Biochemist: The target is a DUF4376 domain-containing protein from Butyricicoccus pullicaecorum: MIYAKIVDSVCINAAVFDDEATAIDFGYPVLLPDGYGIGDLYDGENWSHAPAPEPEPVDLAVVQQARQTENKAALAEWLAAHPLLWTDGKLYGVTEEDQQEMALNLMQYQVAVQAGQPAVLEWHAQKESCRTFEQQEYVSLSLAIADYVYPYLRYQESVKEAIYQAQTAEEVANVKIDYASVGS

The starting nanobody, numbered sequentially, is: QVKLEESGGGSVQAGGSLRLSCAASGHTIILSIVGWFRQVPGKEREGVARILVILGMTWYADSVRDRFTISQDNAKNTVYLQMNSLKLEDTAIYYCTLRPLLFAFGPLRFDVWGQGTQVTVSS

A model of the two together, with the target as the first chain:
């Protein structure tokens, strides 16, 4: 038979014993009836079920931050999957990392020029080795990338604002994140 | 927050000169294209002149080439438009604009526009 250990009117454990005397010696003095178990209440005479625990309150700020992170990841994934088809018929990466590398590359080029050192402005299409770009060509590509990405950045800002304005976790969850809808 | 403050607009007789200034605050403009658009009320905005600060590369509208000169003072984070030999058709609201060369995911992500300054050329 199953016997209960009771502390402060709560069944905190249950175990099988052959008889009551053994159960009492082990600190399990109350027979556990069918349909009751650990977490249930015993007042010394009657068993009752504990009330269902209430869910923890949702912290809106935590839910909003998680949704903002999801938005940021969604843009990053979208840009990684959708390179720019440029006027030379080739694909160029447009991710945050690609743009940061292009900016650093241009800064390093200018530093070499100012120092009177040999300076070559190189960049590459996706899955190709670097080639030399003329300054105007590199700037034209950089502007084309910026123009391509700009509407997605505007959309991301609108989503960030909608998440920030949400007043409940349900409203946060209902904010639409759909980068495929931009520019189509 | 990057802000653009325009100055130097006003009224001048045809053949005269004005110098517009655009002072940027809140971030360096080194990786930006800074320049001027103008708008006659009821018409679309027209590009006038722009400079890519890091390289010193300049572009001019054909209508202002050889009359207008764009320049920079990096110590003041400022771009200037020297307007010489002004014509009646140069009358417009002139807007300073700043466009990041690349939308690097840093503090300067979007185009910035000044509030505009009126230039009026009279005969």
């Amino acid at each position: 038979m199953i016997y209960a250990k009771i502390v402060d009117s709560v069944c905190i454990n249950a175990a099988v014993f052959d008889d009551e005397a053994t159960a009492i010696d082990f600190g399990y003095p109350v027979l556990l009836p069918d349909g009751y178990g650990i977490g249930d209440l015993y007042d010394g005479e009657n068993w009752s079920h504990a009330p269902a625990p209430e869910p923890e309150p949702v912290d809106l700020a935590v839910v909003q931050q998680a949704r903002q992170t999801e938005n940021k990841a969604a843009l990053a994934e979208w840009l990684a999957a959708h390179p720019l088809l440029w006027t030379d018929g080739k694909l160029y990466g447009v991710t945050e990392e690609d743009q940061q590398e292009m900016a650093l590359n241009l800064m390093q080029y200018q530093v070499a020029v100012q120092a009177g050192q040999p300076a070559v402005l190189e960049w590459h299409a996706q899955k190709e080795s670097c080639r030399t770009f003329e300054q105007q060509e590199y700037v034209s590509l950089s502007l084309a990338i910026a123009d391509y990405v700009y509407p997605y950045l505007r959309y991301q800002e609108s989503v960030k604002e909608a998440i920030y304005q949400a007043q409940t976790a349900e409203e946060v969850a209902n904010v639409k994140i759909d980068y495929a809808s931009v520019g189509s | 927050q990057v802000k653009l403050e325009e100055s130097g607009g006003g009224s001048v007789q045809a053949g005269g000169s004005l110098r517009l200034s655009c002072a940027a605050s809140g971030h360096t403009i080194i990786l930006s294209i800074v320049g001027w658009f103008r708008q006659v009320p009821g018409k679309e905005r027209e590009g006038v002149a722009r400079i890519l600060v890091i390289l010193g590369m300049t572009w001019y509208a054909d209508s202002v080439r050889d009359r207008f000169t764009i320049s920079q003072d990096n110590a003041k984070n400022t771009v200037y438009l020297q307007m010489n030999s002004l014509k009646l058709e140069d009358t417009a609201i002139y807007y300073c604009t700043l466009r990041p060369l690349l939308f690097a995911f840093g503090p300067l992500r979007f185009d910035v526009w000044g509030q505009g300054t009126q230039v009026t050329v009279s005969s």

Structural biologist: All structures and binding effects here are computed rather than measured, so they may be mistaken.

Biochemist: What does F105K do in the nanobody's CDR3, where Phe105 rests against the target's Glu96 and Leu153?

Structural biologist: It is expected to reduce affinity. Lysine only grazes Glu96, the nanobody shifts, and several of its nonpolar contacts disappear. New polar bonds elsewhere apparently cannot make up for the lost packing.

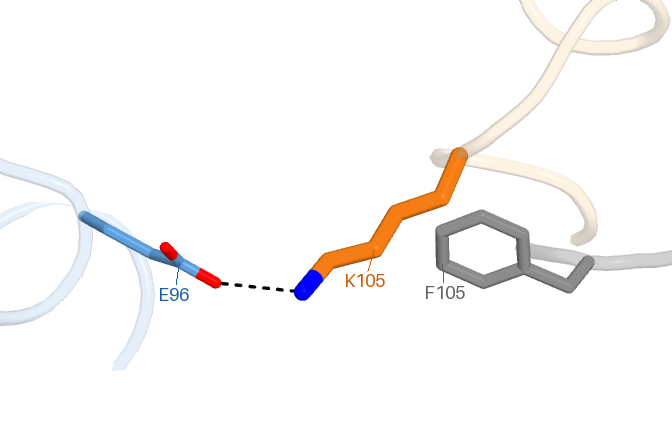
F105K beside the target's Glu96, with the old side chain gray, the new one orange and target residues blue. Here and below, any dashes link polar atoms that lie close in one sampled model; some don't hold up in repeat predictions, and the text doesn't count them.

Biochemist: And L101T/L102W, also in CDR3? Leu101 touches the target's Ser142 and Leu143, while Leu102 meets Met102, Ala103 and Ser142.

Structural biologist: The pair is expected to reduce affinity sharply, and no reliable binding arrangement emerges. Threonine offers less nonpolar surface and tryptophan may be too bulky, but their effects cannot be separated.

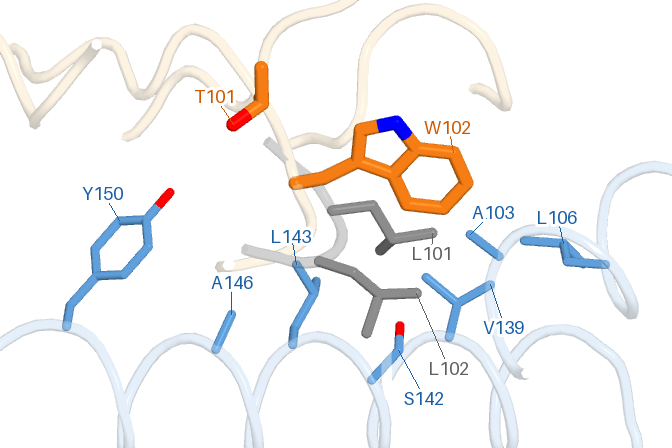
L101T/L102W near the target's Ala103, Ser142 and Leu143.

Biochemist: In CDR2, Leu55 lies against the target's Leu106, Tyr109 and Gln135. What about L55M?

Structural biologist: Affinity is expected to fall steeply, with the nanobody's placement left uncertain. Methionine is also hydrophobic, so leucine's branched shape probably matters here.

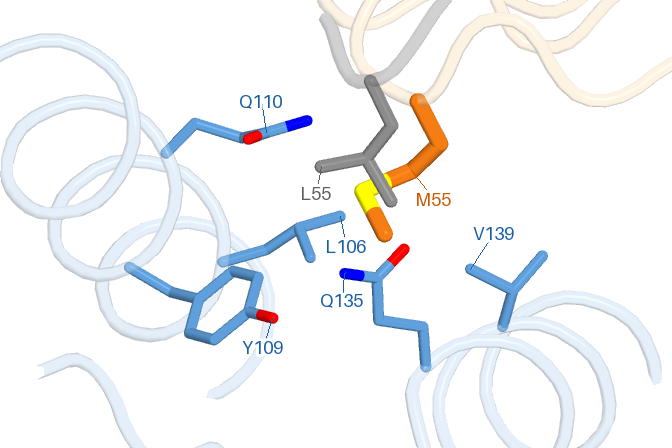
L55M among the target's Leu106, Tyr109 and Gln135.

Biochemist: How does L52F/R99G fare? CDR2's Leu52 contacts the target's Val139, and CDR3's Arg99 forms a salt bridge with its Asp147.

Structural biologist: This variant is expected to reduce affinity greatly and has no convincing docked structure. The ring could crowd Val139, or glycine could loosen the loop; either or both may be responsible.

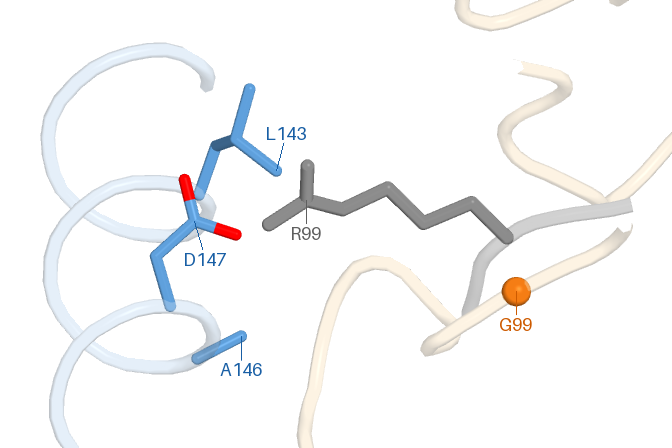
R99G near the target's Leu143, Ala146 and Asp147.

Biochemist: Suppose the leucine against the target's Val139 changes alone, as L52I.

Structural biologist: That is expected to reduce affinity. Isoleucine merely brushes Val139 and Leu143, and the nanobody's nearby Ile54 loses its backbone hydrogen bond to the target's Gln110. Moving the branch closer to the backbone seems to reposition CDR2.

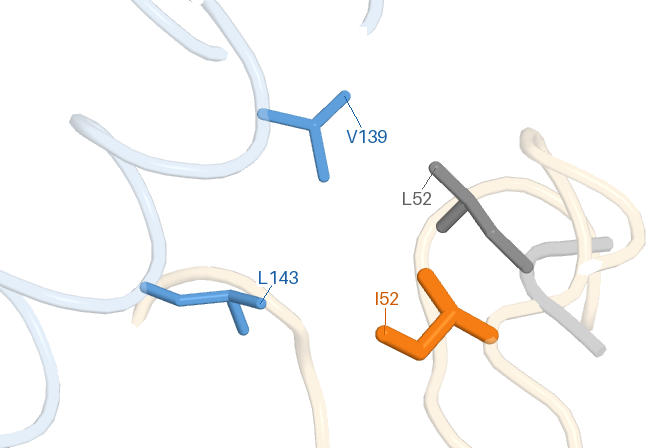
L52I beside the target's Val139 and Leu143.

Biochemist: What about the same swap, L55I, at the leucine touching the target's Leu106, Tyr109 and Gln135?

Structural biologist: Lower affinity is expected. Of those partners, isoleucine keeps only Gln135. As with methionine, hydrophobicity alone appears insufficient without leucine's shape.

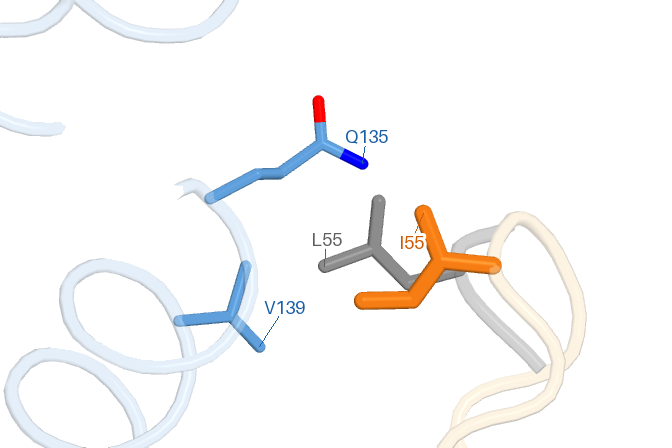
L55I near the target's Gln135 and Val139.

Biochemist: I54L goes the other way in CDR2. Ile54 touches the target's Leu106, Met107 and Gln110, with that backbone hydrogen bond to Gln110.

Structural biologist: The mutation is expected to reduce affinity. Leucine keeps the same neighbours but loses the hydrogen bond, and the nanobody's Arg109 loses its bonds to the target's Gln156 and Glu157. Isoleucine may hold the backbone in a more suitable position.

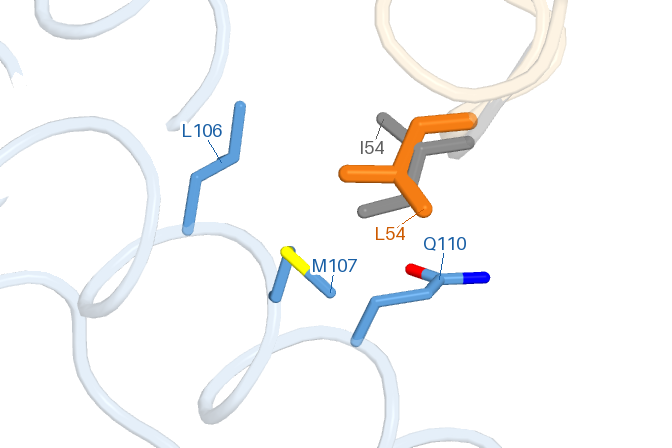
I54L against the target's Leu106, Met107 and Gln110.

Biochemist: What happens with F105L/D111K in CDR3? Phe105 contacts the target's Glu96 and Leu153, while Asp111 just skims Tyr150.

Structural biologist: A large drop in affinity is expected, and the complex cannot be modelled with confidence. Removing the ring and reversing a charge could each disturb the loop.

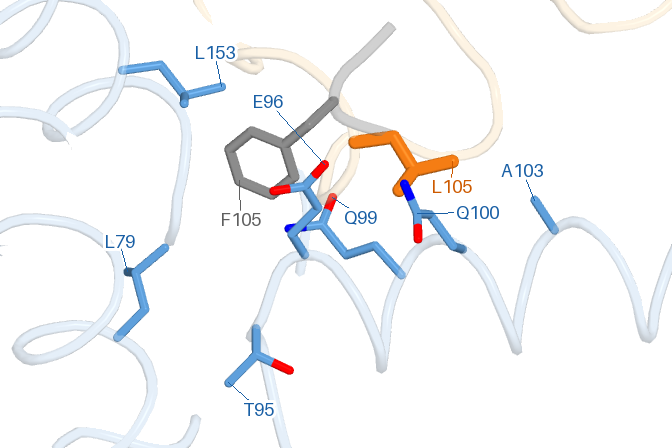
F105L near the target's Glu96, Gln99 and Leu153.

Biochemist: And R99K/L101V? That alters the salt bridge partner of the target's Asp147 and the leucine against its Ser142 and Leu143.

Structural biologist: Together they are expected to reduce affinity severely, leaving no dependable bound structure. Lysine retains the charge, so I suspect valine's shorter reach, though neither mutation is isolated.

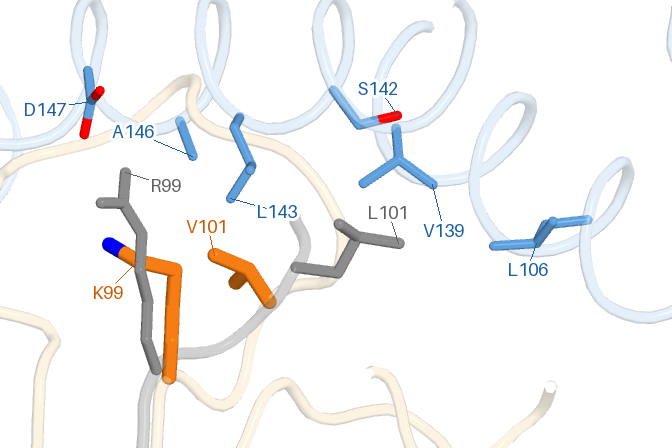
R99K/L101V near the target's Ser142, Leu143 and Asp147.

Biochemist: I33Y/L101M changes CDR1's Ile33 along with Leu101. Both touch the target's Leu143, and Leu101 also meets Ser142.

Structural biologist: Here affinity is expected to drop markedly, and the docking is unresolved. Packing around Leu143 may be intolerant of reshaping, but every change at position 101 comes with another mutation.

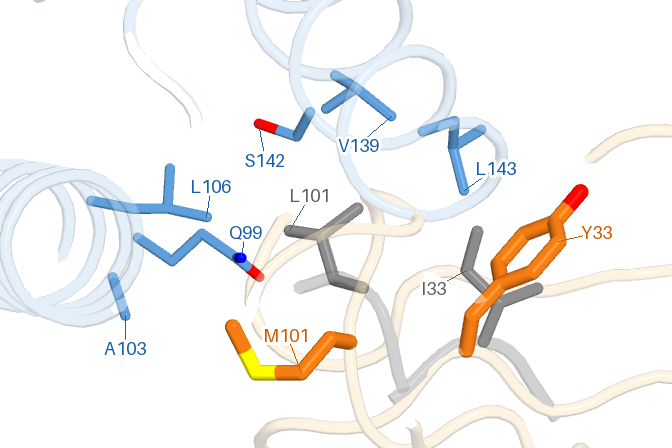
I33Y/L101M around the target's Ser142 and Leu143.

Biochemist: What of L55V/F105H? The leucine meets the target's Leu106, Tyr109 and Gln135, and the phenylalanine meets Glu96 and Leu153.

Structural biologist: The combination is expected to reduce affinity substantially, with no trustworthy placement. A poor fit for valine would agree with the other position 55 variants, although histidine may contribute.

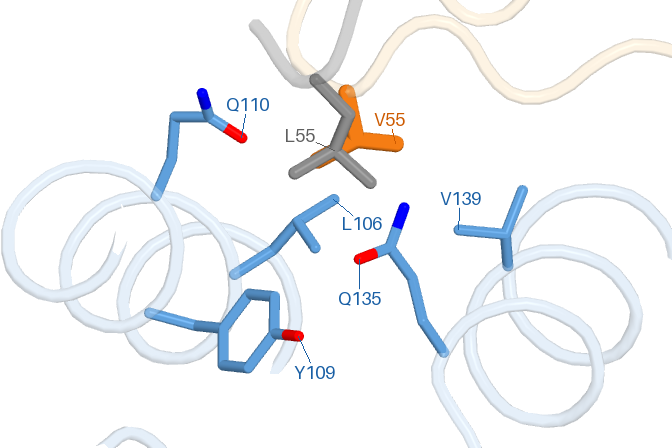
L55V near the target's Leu106, Tyr109 and Gln135.

Biochemist: Then consider F105H/D111L, replacing the ring against the target's Glu96 and Leu153 and the aspartate at the edge of Tyr150.

Structural biologist: Reduced affinity is expected. Histidine only brushes Glu96 and Gln100, and leucine makes little contact with Tyr150. Losing the nonpolar contact with Leu153 is a plausible cause, though the mutations act together.

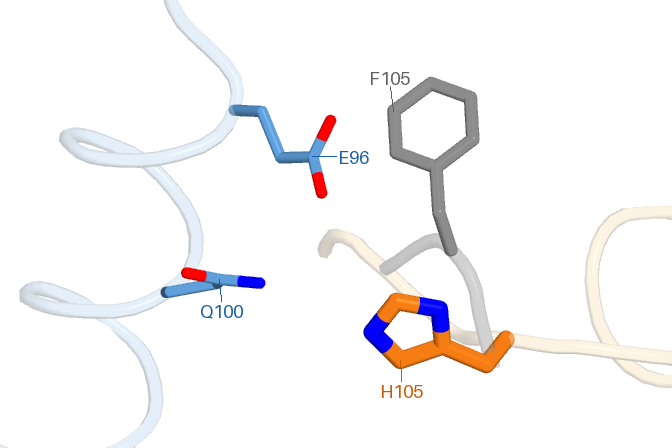
F105H beside the target's Glu96 and Gln100.

Biochemist: What does L102F do, where leucine sits against the target's Met102, Ala103 and Ser142?

Structural biologist: It is expected to enhance affinity, and this variant becomes the parent sequence. Phenylalanine keeps those contacts and adds Gln99 and Leu106. Its flat ring probably fills the space between the target's helices more completely.

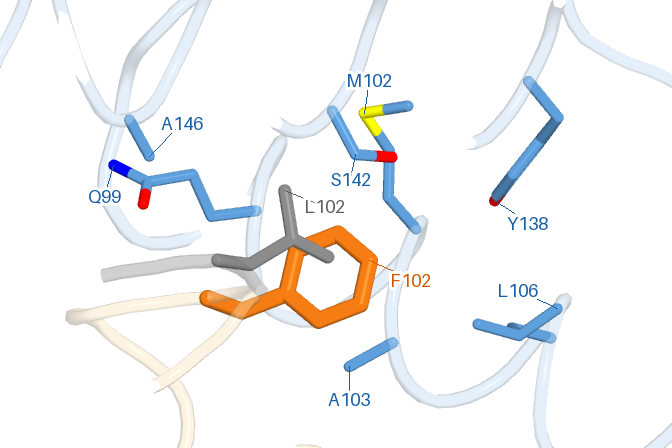
L102F among the target's Gln99, Met102, Ala103, Leu106 and Ser142.

Biochemist: On that background, what about L31M/F103W? CDR1's Leu31 touches the target's Met107, and CDR3's Phe103 touches Ala146, Tyr150 and Leu153.

Structural biologist: The pair is expected to enhance affinity, so both mutations join the parent sequence. Methionine reaches the target's Ala103 as well as Met107. Tryptophan keeps Leu153 and otherwise meets Leu79, Thr95, Glu96, Gln99 and Val149. Both may bury more surface, so neither gets sole credit.

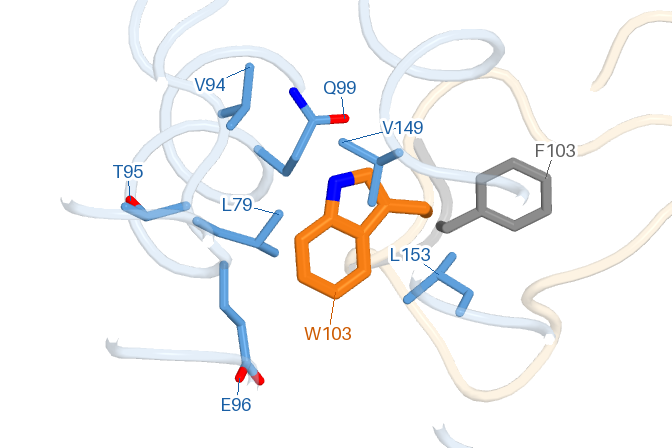
F103W among the target's Leu79, Thr95, Gln99, Val149 and Leu153.

Biochemist: And A104G/F105Y in CDR3? In this parent sequence, Ala104 contacts the target's Glu96, while Phe105 now lies against Ala103 and Met107.

Structural biologist: Affinity is expected to stay about the same, and the parent sequence stands. Glycine's backbone hydrogen bonds to the target's Gln100, and tyrosine keeps phenylalanine's partners. The ring seems to do the same job with or without a hydroxyl.

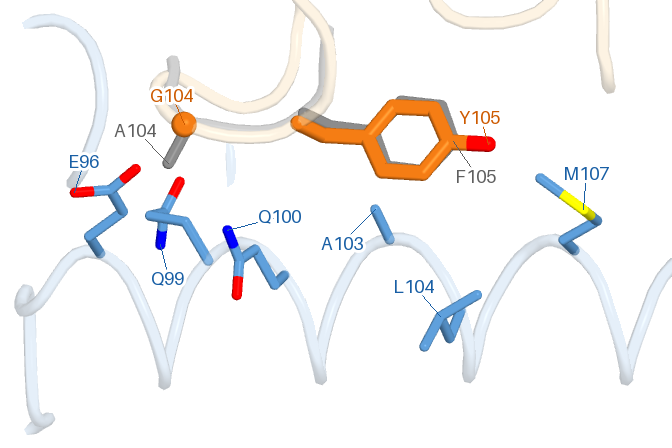
A104G/F105Y near the target's Glu96, Gln100, Ala103 and Met107.

Biochemist: What about S32D/R99Q? Ser32 in CDR1 has no persistent target contact, and Arg99 makes the salt bridge to the target's Asp147.

Structural biologist: These mutations are expected to enhance affinity, and both enter the parent sequence. Aspartate also makes no lasting contact, and glutamine only grazes the target's Ala146. The nanobody's Trp103 leaves Leu79 and Thr95, settling against Ala146 and hydrogen bonding to its backbone. That rearrangement may outweigh the lost salt bridge, but which mutation drives it is unclear.

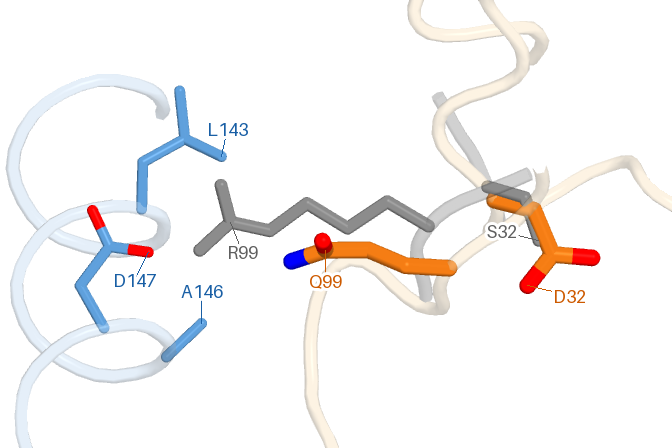
S32D/R99Q, with the target's Leu143, Ala146 and Asp147.

Biochemist: What if F102L restores leucine, where the ring now touches the target's Gln99, Met102, Ala103 and Ser142?

Structural biologist: That is expected to reduce affinity greatly, so phenylalanine stays. Leucine keeps those partners and adds Ile145, but the nanobody's Ala104 loses a backbone hydrogen bond to the target's Gln100. The contacts hardly explain so large an effect; the ring may fill the space better and brace the loop.

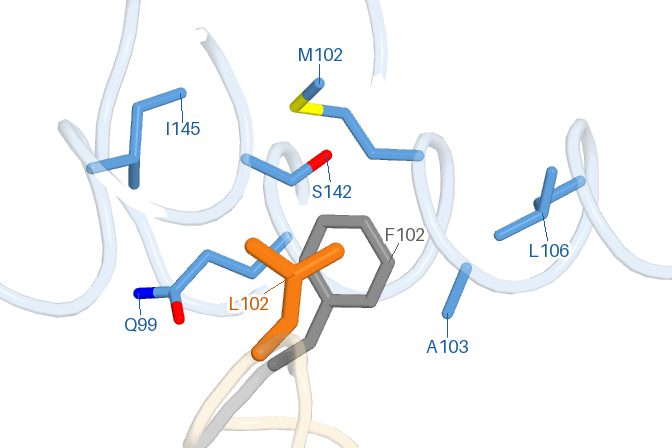
F102L among the target's Gln99, Met102, Ala103, Ser142 and Ile145.

Biochemist: Which design comes out best overall?

Structural biologist: The one carrying L31M/S32D/R99Q/L102F/F103W, which has a confidently modelled interface and is expected to enhance affinity greatly over the start: QVKLEESGGGSVQAGGSLRLSCAASGHTIIMDIVGWFRQVPGKEREGVARILVILGMTWYADSVRDRFTISQDNAKNTVYLQMNSLKLEDTAIYYCTLQPLFWAFGPLRFDVWGQGTQVTVSS

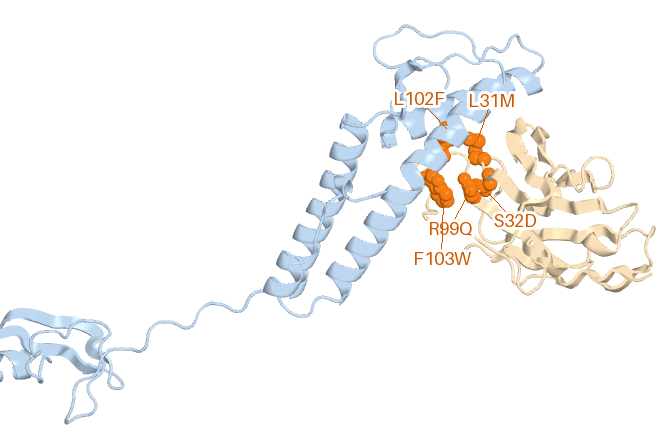
The final complex, with the target pale blue, the nanobody pale orange and the mutated side chains as orange spheres.

Biochemist: So what does this target want from a binder?

Structural biologist: The predictions favor closely fitted hydrophobic side chains across its helices. In CDR3, the clearest preference is for Phe102 against the target's Met102, Ala103 and Ser142. Beside it, they favor Trp103 against Ala146, Val149, Tyr150 and Leu153, a change introduced together with CDR1's Met31. Position 105 suits phenylalanine, or apparently tyrosine, against the target's Ala103 and Met107.

In CDR2, they favor Leu52 on the target's Val139, Ile54 with its backbone bond to Gln110, and Leu55 against Leu106 and Gln135. The nanobody's Ile33 and Leu101 seem worth keeping around the target's Leu143, although that evidence comes from paired mutations. The salt bridge to Asp147 appears dispensable, at least with Asp32 and Gln99 in the nanobody.

The predictions argue against lysine or histidine at position 105, returning to leucine at 102, and treating similar hydrophobic residues as interchangeable in CDR2, where even swapping leucine and isoleucine is expected to reduce affinity.